Designing a minibinder against a Pseudomonas MerR family transcriptional regulator

Target sequence: MLTIGQMARCHGLTTKTLRHYDSIGLFTPALTGQDNGYRYYKPEQIGTLGRIVWLRQLGVGLEEIAGWRTAVRCTVC

Starting binder: SKKDIKKLKKFIKRQKKVLKRYKKIVKSLPLSKSKLSQKALYHIDKILKMFETDEFKNPTPAQAKADRLFLKLVMRKLKQKVERVIKANQ

This is the structural model for those sequences.
């Protein structure tokens, strides 16, 4: 498991940005600590965040990224 | 399914040709050193490098479908960027 700080550093982001992505449902932690509310991410999520960051660099809006995220999740269903 | 792997590999082959053509076009333009042109070249090279990763060479069927959907979106936005670069040089 990675902390929010470790995940942010891997991608050159701030923890504020990751909290924002969580609040809008774009990129959510795998686990939130029951007692401390702290966010934890799985190593498997590193690649997903990297793709989100790349799409943002290309000028893709958050709504369009969310649509892509939904389409990917449905292929697993 | 195994068809998803085949679809991805076929799509990658086509996109490699498109990316190489875009790279030549952007490098040939009068403003090729501009910030806009350099950003387009950065993304072209990043996509070509992504094709050499283990996931893109040896995907599972689920990965192949997800990778193809991601690549479609990336290529669509890259095409828009290249078009803006060309227009800026007219």
């Amino acid at each position: 498991m990675l902390t929010i700080g470790q995940m942010a550093r891997c991608h050159g982001l701030t923890t504020k940005t990751l909290r924002h992505y969580d609040s809008i449902g774009l990129f959510t932690p795998a686990l939130t600590g029951q007692d401390n509310g702290y966010r934890y991410y799985k190593p498997e999520q590193i690649g997903t965040l990297g793709r989100i960051v790349w799409l943002r660099q290309l000028g893709v809006g958050l709504e369009e990224i969310a649509g892509w995220r939904t389409a990917v999740r449905c292929t697993v269903c | 399914s195994k068809k998803d792997i085949k679809k991805l590999k076929k799509f990658i082959k086509r996109q490699k040709k498109v990316l190489k053509r875009y790279k030549k076009i952007v490098k040939s333009l009068p403003l090729s050193k501009s910030k806009l042109s350099q950003k387009a070249l950065y993304h072209i090279d990043k996509i070509l490098k992504m094709f050499e990763t283990d996931e893109f060479k040896n995907p599972t069927p689920a990965q192949a479908k997800a990778d193809r959907l991601f690549l479609k979106l990336v290529m669509r936005k890259l095409k828009q960027k290249v078009e803006r670069v060309i227009k800026a040089n007219q």

Every structure and outcome here is a computed prediction, with no binding measurement behind it.

What happens when the starting binder, the current lead for now, takes His43→Trp + Lys46→Ser + Phe70→Val + Leu73→Val? His43 hydrogen-bonds to the target's Trp54, and Lys46 rests against that ring. Phe70 sits among target Arg51, Trp54, Leu55 and Trp68, while Leu73 meets Leu55, Glu64 and Trp68. The variant is predicted to bind far worse, and no reliable complex emerges. Two short valines probably underfill this largely hydrophobic patch, though any of the mutations could contribute.

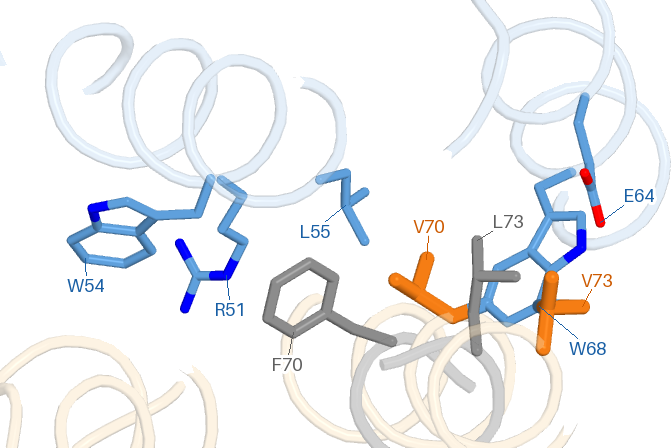
Phe70→Val and Leu73→Val near target Trp54, Leu55 and Trp68, with old side chains gray, new ones orange and target residues blue. In every panel, a dashed line is a polar contact in that particular model; the text goes by what most predictions agree on, which may be fewer bonds.

How does Glu55→Lys + Phe56→Tyr + Leu69→Phe fare? In the binder's loop, Glu55 forms a salt bridge with target Arg51 and Phe56 grazes it; Leu69, on helix 3, skims the area around target Trp68. The calculation disfavors the set. Tyr56 gains a hydrogen bond to Arg51 and Phe69 reaches target Gly67 and Trp68, but Lys55 puts a positive charge beside Arg51. That repulsion likely outweighs the gains.

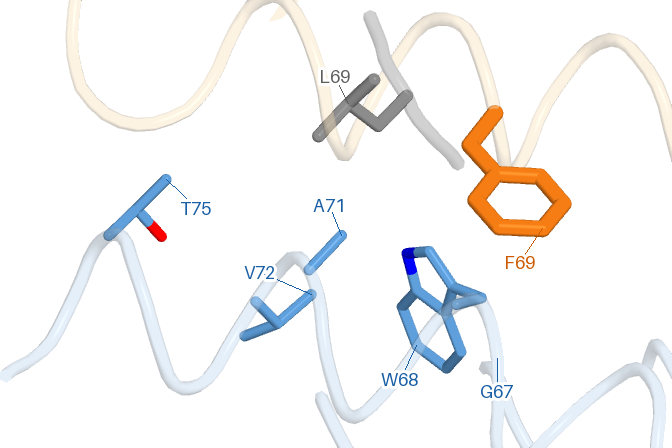
Leu69→Phe beside target Gly67, Trp68 and Ala71.

What about Tyr42→Asn + Phe70→Gln + Val74→Tyr? Tyr42 brushes target Gln57, Phe70 fills the patch between target Trp54 and Trp68, and Val74 touches target Leu58. A much weaker binder is expected, with no trustworthy placement on the target. A polar glutamine may suit the patch poorly, and tyrosine may be too bulky at 74.

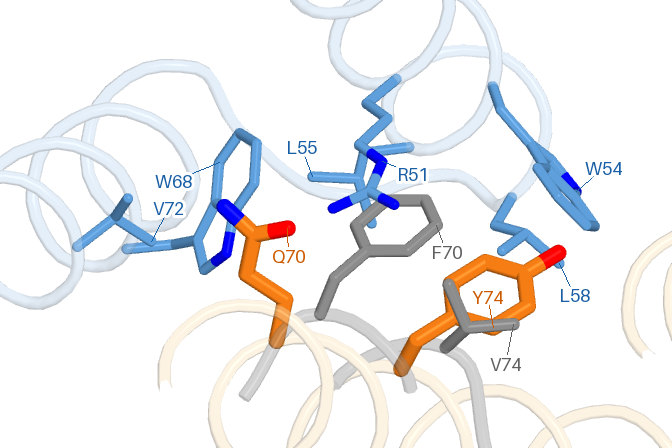
Val74→Tyr and Phe70→Gln near target Trp54, Leu58 and Trp68, with the variant laid onto the earlier design's pose.

Where does His43→Leu + Ala66→Ile + Asp67→His lead? His43 has its hydrogen bond to target Trp54, Ala66 lightly touches target Arg51 and Val72, and Asp67 pairs with Arg51's charge. The combination is predicted to be harmful. Leu43 keeps only a contact with target Leu58, Ile66 leans on Arg51, and His67 hardly reaches it. Nonpolar contact seems a poor substitute for the lost hydrogen bond and salt bridge.

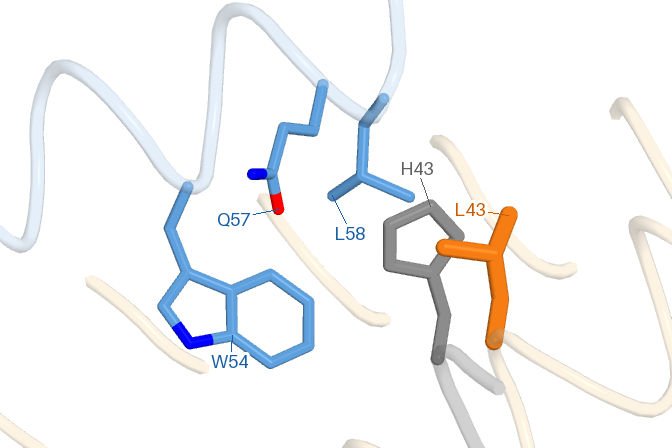
His43→Leu beside target Trp54, Gln57 and Leu58.

Next, what does Phe56→Val + Leu69→His + Phe70→Leu do? Phe56 and Leu69 make only glancing contacts, whereas Phe70 spans target Arg51, Trp54, Leu55 and Trp68. Predicted binding is worse. The binder shifts, Val56 and His69 find no lasting partner, and Leu70 touches only Trp68. Binder Asp67 also loses its salt bridge to Arg51. The smaller side chains may hold the binder in place less well.

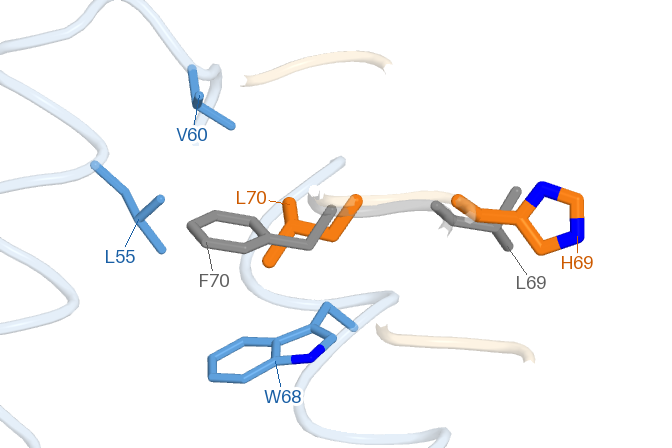
Phe70→Leu and Leu69→His near target Leu55 and Trp68, with the old binder laid onto the new pose.

What if the mutations are His43→Gln + Phe70→Leu + Leu73→Ile? His43 bonds to target Trp54, and Phe70 and Leu73 together cover target Leu55 and Trp68. This trial is disfavored by the calculation. Leu70 keeps phenylalanine's partners this time, but Gln43 lacks the hydrogen bond, Ile73 trades Leu55 for target Val60, and binder Lys77 loses its salt bridge to target Glu64. Similar side chains can evidently fit differently enough to matter.

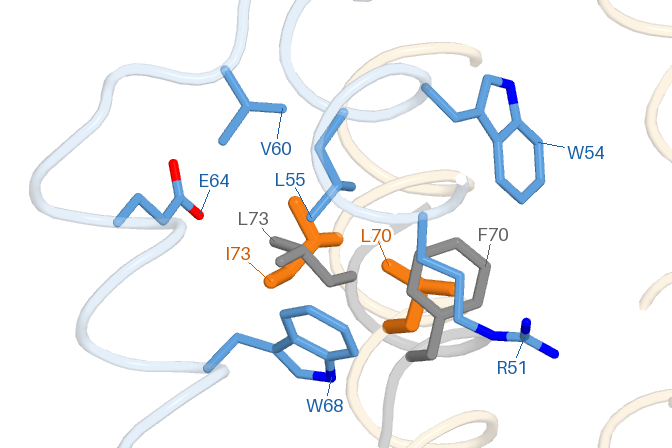
Phe70→Leu and Leu73→Ile among target Leu55, Val60, Glu64 and Trp68.

How does the binder respond to Ile47→Phe + Leu69→Ala + Val74→Ser? Ile47, on helix 2, lies against target Trp54, Leu69 skims target Trp68, and Val74 meets target Leu58. The result is expected to be a weaker binder. Phe47 stays on Trp54 and Ala69 just reaches Trp68. Ser74 hydrogen-bonds to Trp54, while binder His43 stops doing so. The apparent result is one bond swapped for another, with less nonpolar cover for Leu58.

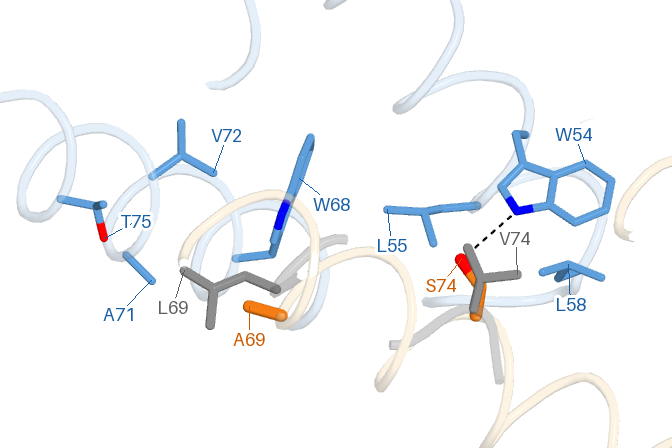
Val74→Ser and Leu69→Ala near target Trp54, Leu58 and Trp68.

What comes of Leu73→Met + Val74→Ile + Lys77→Trp? Leu73 and Val74 cover target Leu55 and Leu58, and Lys77 lies along target Val60 while pairing with Glu64. The calculation strongly disfavors them. Trp77 spreads over target Leu58, Val60 and Trp68, Met73 moves to Trp68 and Ala71, and Ile74 turns to Trp54. The whole binder is displaced, and its His43 and Ile47 lose their hold on Trp54, perhaps because helix 3 now carries too much bulk.

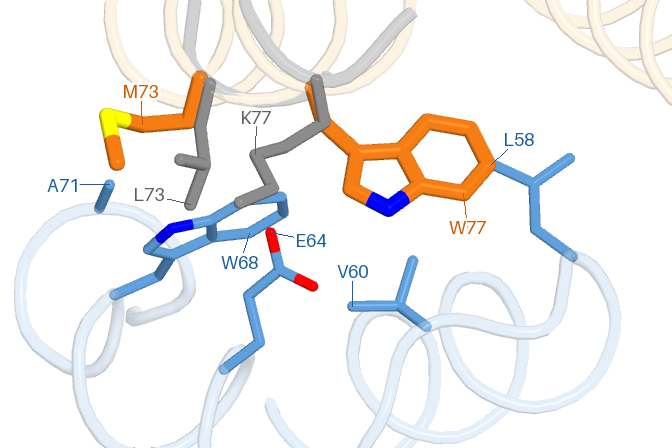
Lys77→Trp and Leu73→Met near target Leu58, Val60 and Trp68, with the old binder laid onto the new pose.

What is the effect of Tyr42→Lys + Lys46→Arg + Met50→Leu + Phe70→Tyr? Tyr42 grazes target Gln57, and the other three all touch target Trp54. Binding is predicted to be far worse. Lys42 has no stable contact, Arg46 adds a hydrogen bond to Gln57, and Leu50 stays on Trp54. However, Tyr70 no longer lies against Trp54, and binder His43 loses its bond there. The added hydroxyl may be hard to accommodate in the hydrophobic patch.

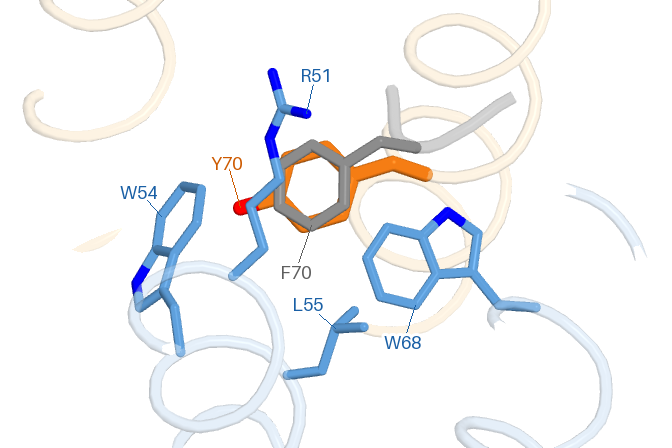
Phe70→Tyr among target Arg51, Trp54, Leu55 and Trp68.

How about Lys46→Arg + Ala62→Ile + Asp67→Asn + Arg76→Lys? Lys46 rests on target Trp54, Ala62 has no steady partner, and Asp67 and Arg76 form salt bridges with target Arg51 and Glu64, respectively. The set is predicted to be helpful and becomes the current lead. Arg46 keeps Trp54 and hydrogen-bonds to target Gln57, Ile62 brushes target Val76, Asn67 hydrogen-bonds to Arg51, and Lys76 preserves the bridge. Small additions to an intact core may explain the gain, but Arg46 also appeared in the previous trial, so it guarantees nothing alone.

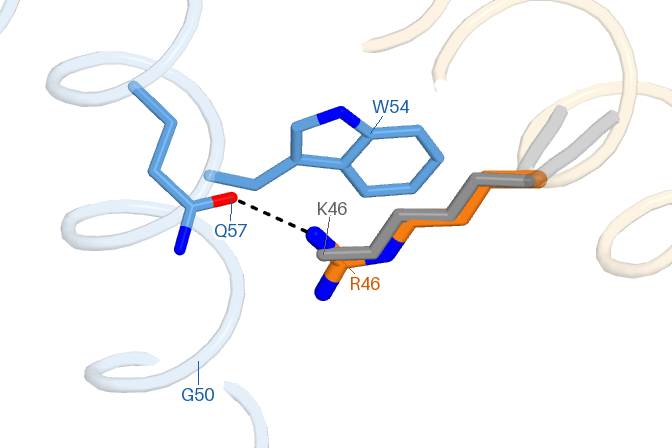
Lys46→Arg beside target Trp54 and Gln57.

What does this lead make of Arg46→Lys + Phe56→Asp + Val74→Arg + Lys77→Leu? Arg46 engages target Trp54 and Gln57, Phe56 grazes Arg51, Val74 touches Leu58, and Lys77 meets Val60 and Glu64. The mutations are predicted to be very harmful, leaving no dependable model of the complex. A long, charged arginine at the snug nonpolar position 74 is a plausible cause, as is the loss of Lys77.

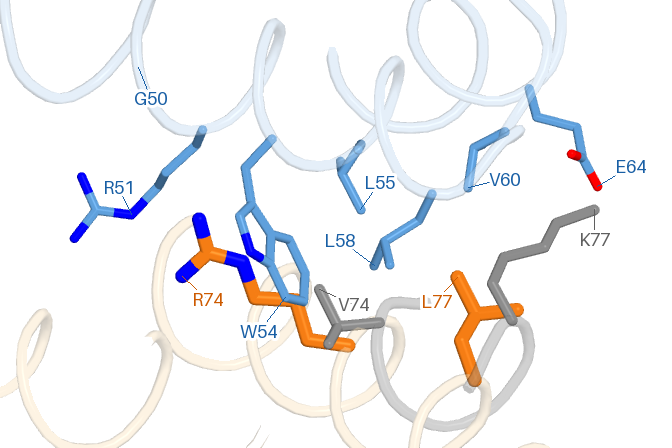
Val74→Arg and Lys77→Leu near target Leu58, Val60 and Glu64.

And Ile47→Ala + Lys65→Phe + Ala66→Asp? Ile47 contacts target Trp54, Lys65 lies on target Thr75, and Ala66 only just reaches target Arg51 and Val72. The calculation favors this variant, which takes over as the current lead. Ala47 and Phe65 keep the old partners, while Asp66 forms a salt bridge with Arg51, hydrogen-bonds to target Trp68 and touches Val72. Binder Ile62, Leu69 and Val74 settle against target Val76, Trp68 and Trp54, respectively, although Lys77 gives up its salt bridge. Asp66 looks like the main contributor, but it was not tested alone.

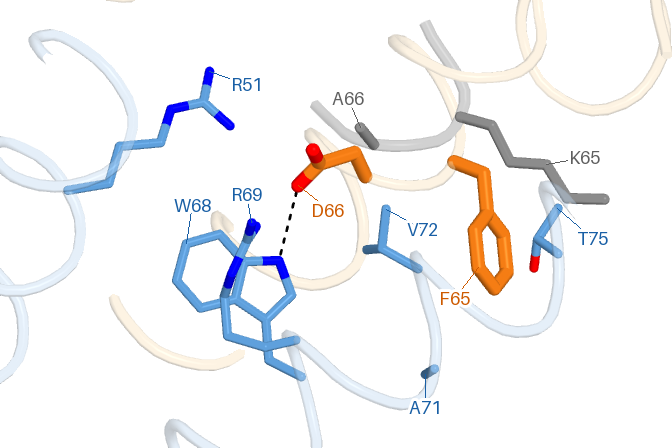
Ala66→Asp and Lys65→Phe near target Arg51, Trp68, Val72 and Thr75.

What follows from His43→Gln + Pro59→Ala + Lys79→Arg? His43 bonds to target Trp54 and touches Leu58; the other two have no regular contact with the target. This design is predicted to bind much worse. Gln43 retains both interactions, and Ala59 and Arg79 remain out of contact. Binder Ile62 and Val74 slip off target Val76 and Trp54, but the contacts do not readily explain so large a drop.

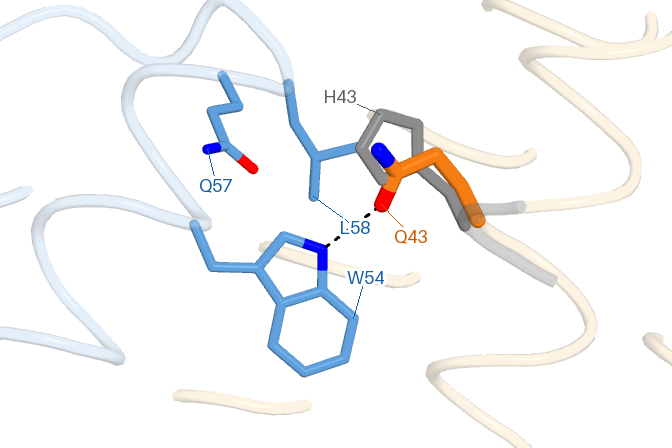
His43→Gln beside target Trp54 and Leu58.

Where does Lys6→Arg + Arg14→Lys + Leu78→Ile leave the design? The first two sit on helix 1, out of contact with the target, and Leu78 touches target Leu58. The mutations are predicted to be harmless but bring no clear gain, so the current lead stays. Ile78 only grazes Leu58, and the helix 1 residues still make no contact. Conservative swaps outside the core seem to matter little here.

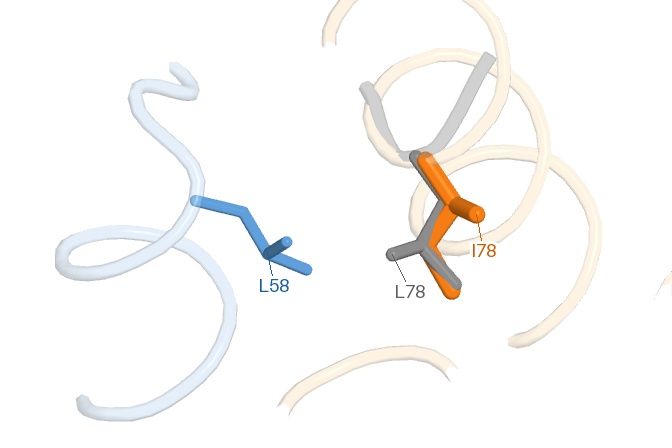
Leu78→Ile beside target Leu58.

How does Phe65→Gly + Asp66→Ser + Asn67→Thr + Leu73→Met turn out? Phe65 rests on target Thr75, Asp66 and Asn67 both engage target Arg51, and Leu73 covers target Leu55 and Trp68. A weaker binder is expected. Thr67 and Met73 keep those partners, but Gly65 leaves Thr75, and Ser66 has no salt bridge, though its backbone bonds to Trp68. Binder Lys76 also parts from target Glu64. The lost charge pairs probably count, and glycine may loosen the helix.

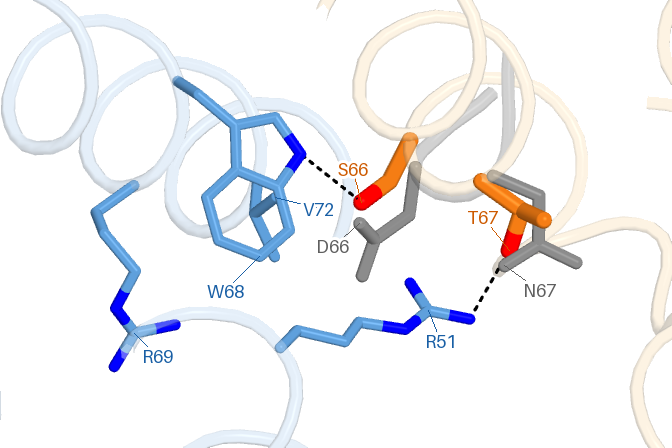
Asp66→Ser and Asn67→Thr near target Arg51, Trp68 and Val72.

What happens when Arg46→Lys + Ala47→Ile + Asp66→Ala restores three starting residues? Arg46 and Ala47 both touch target Trp54, with Arg46 also bonding to Gln57, and Asp66 links target Arg51 and Trp68. The calculation disfavors the reversal. Lys46 and Ile47 still contact Trp54, but the Gln57 bond disappears and Ala66 keeps only target Val72. The packing recently gained by binder Ile62, Leu69 and Val74 goes too. These three positions appear to matter as a group, and Phe65 cannot sustain that fit without them.

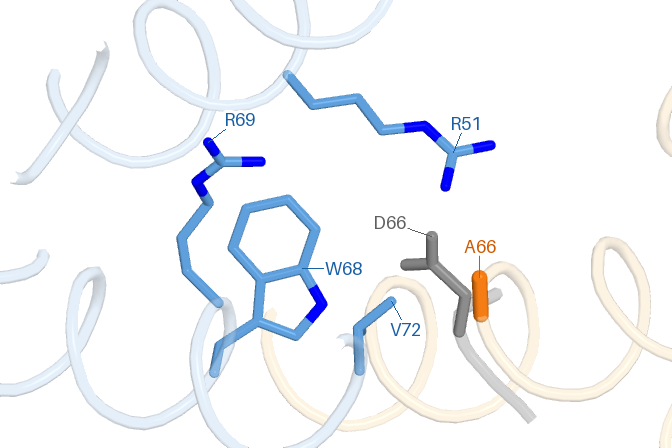
Asp66→Ala near target Arg51, Trp68 and Val72.

What results from Leu69→His + Phe70→His + Lys81→Asp? Leu69 lies against target Trp68, Phe70 occupies the central patch, and Lys81 touches target Leu58. Predicted binding is far worse. His69 and Asp81 barely reach their partners. His70 keeps phenylalanine's neighbors and even hydrogen-bonds to the backbone of target Arg51, yet that may not repay the cost of burying a polar ring.

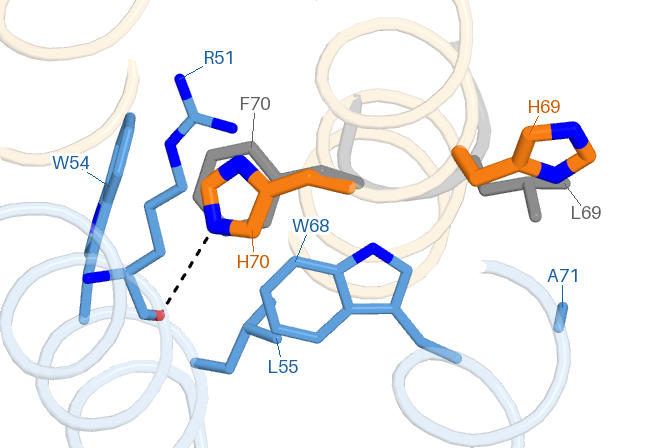
Phe70→His and Leu69→His near target Arg51, Trp54 and Trp68.

What does the calculation say of Val74→Glu + Lys76→Ile + Lys77→Met + Lys81→Met? Val74 contacts target Trp54 and Leu58, Lys76 pairs with target Glu64, Lys77 hydrogen-bonds to the backbone of target Gly59, and Lys81 touches Leu58. It strongly disfavors the set. The binder shifts, and Glu74 forms a salt bridge with target Arg51 as binder Glu55 loses its own. Ile76 falls out of contact, Met77 lacks the backbone bond, and Met81 only brushes Leu58. Placing a charge among hydrophobic residues while removing the lysines' polar links is probably costly.

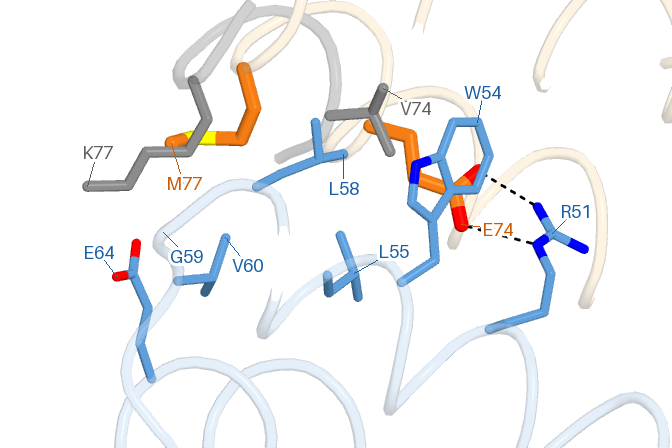
Val74→Glu and Lys77→Met near target Arg51, Leu58, Gly59 and Val60.

How does Asn67→Gln + Phe70→Tyr + Lys77→Ile compare? Asn67 hydrogen-bonds to target Arg51, Phe70 fills its usual patch, and Lys77 runs along target Leu58, Gly59 and Val60. This is expected to be a much weaker binder. Gln67 scarcely touches Arg51, and Ile77 loses the Gly59 bond. Tyr70 keeps the same neighbors, but binder Leu69 and Leu73 come away from target Trp68. Lost hydrogen bonds and looser packing likely combine.

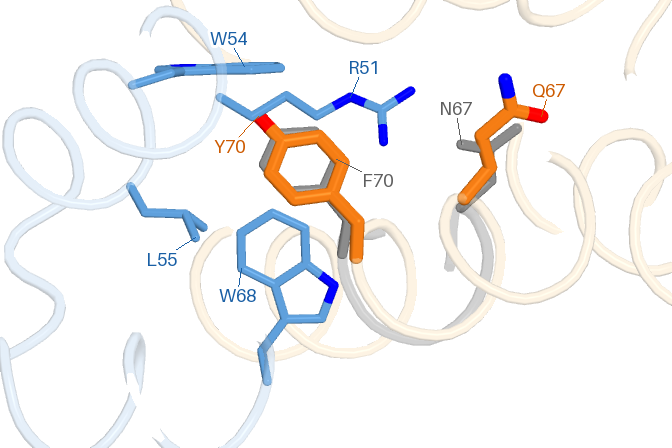
Phe70→Tyr and Asn67→Gln near target Arg51, Trp54 and Trp68.

The best design overall is therefore the current lead, which carries Lys46→Arg + Ile47→Ala + Ala62→Ile + Lys65→Phe + Ala66→Asp + Asp67→Asn + Arg76→Lys. It is predicted to bind better than the starting binder, and its interface is modelled with confidence.

Final binder: SKKDIKKLKKFIKRQKKVLKRYKKIVKSLPLSKSKLSQKALYHIDRALKMFETDEFKNPTPIQAFDNRLFLKLVMKKLKQKVERVIKANQ

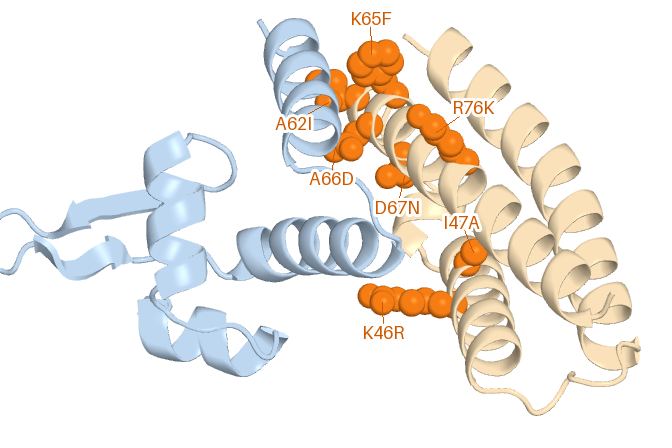
The final complex, with the target pale blue, the binder pale orange and side chains that differ from the start as orange spheres.

So what does this target want? The predictions favor a close-fitting nonpolar core on the binder's helix 3, with Phe70, Leu73 and Val74 covering target Trp54, Leu55, Leu58 and Trp68, and Leu69 alongside. Every variant that replaced Phe70, Leu73 or Val74 was disfavored, though always with other mutations present. On helix 2, the favored design surrounds target Trp54 with a hydrogen-bonding His43, a small Ala47, Met50, and an Arg46 that also reaches target Gln57.

Around that core, the predictions favor acidic or short polar side chains facing target Arg51, supplied by Glu55, Asp66 and Asn67. They also favor lysines at binder positions 76 and 77, for target Glu64 and the Gly59 backbone, while nonpolar Ile62 and Phe65 extend the interface to target Val76 and Thr75. They argue against a positive charge at binder position 55, polar or resized side chains at 70 and 74, and hydrophobic replacements for Lys77, even when such mutations create a new contact.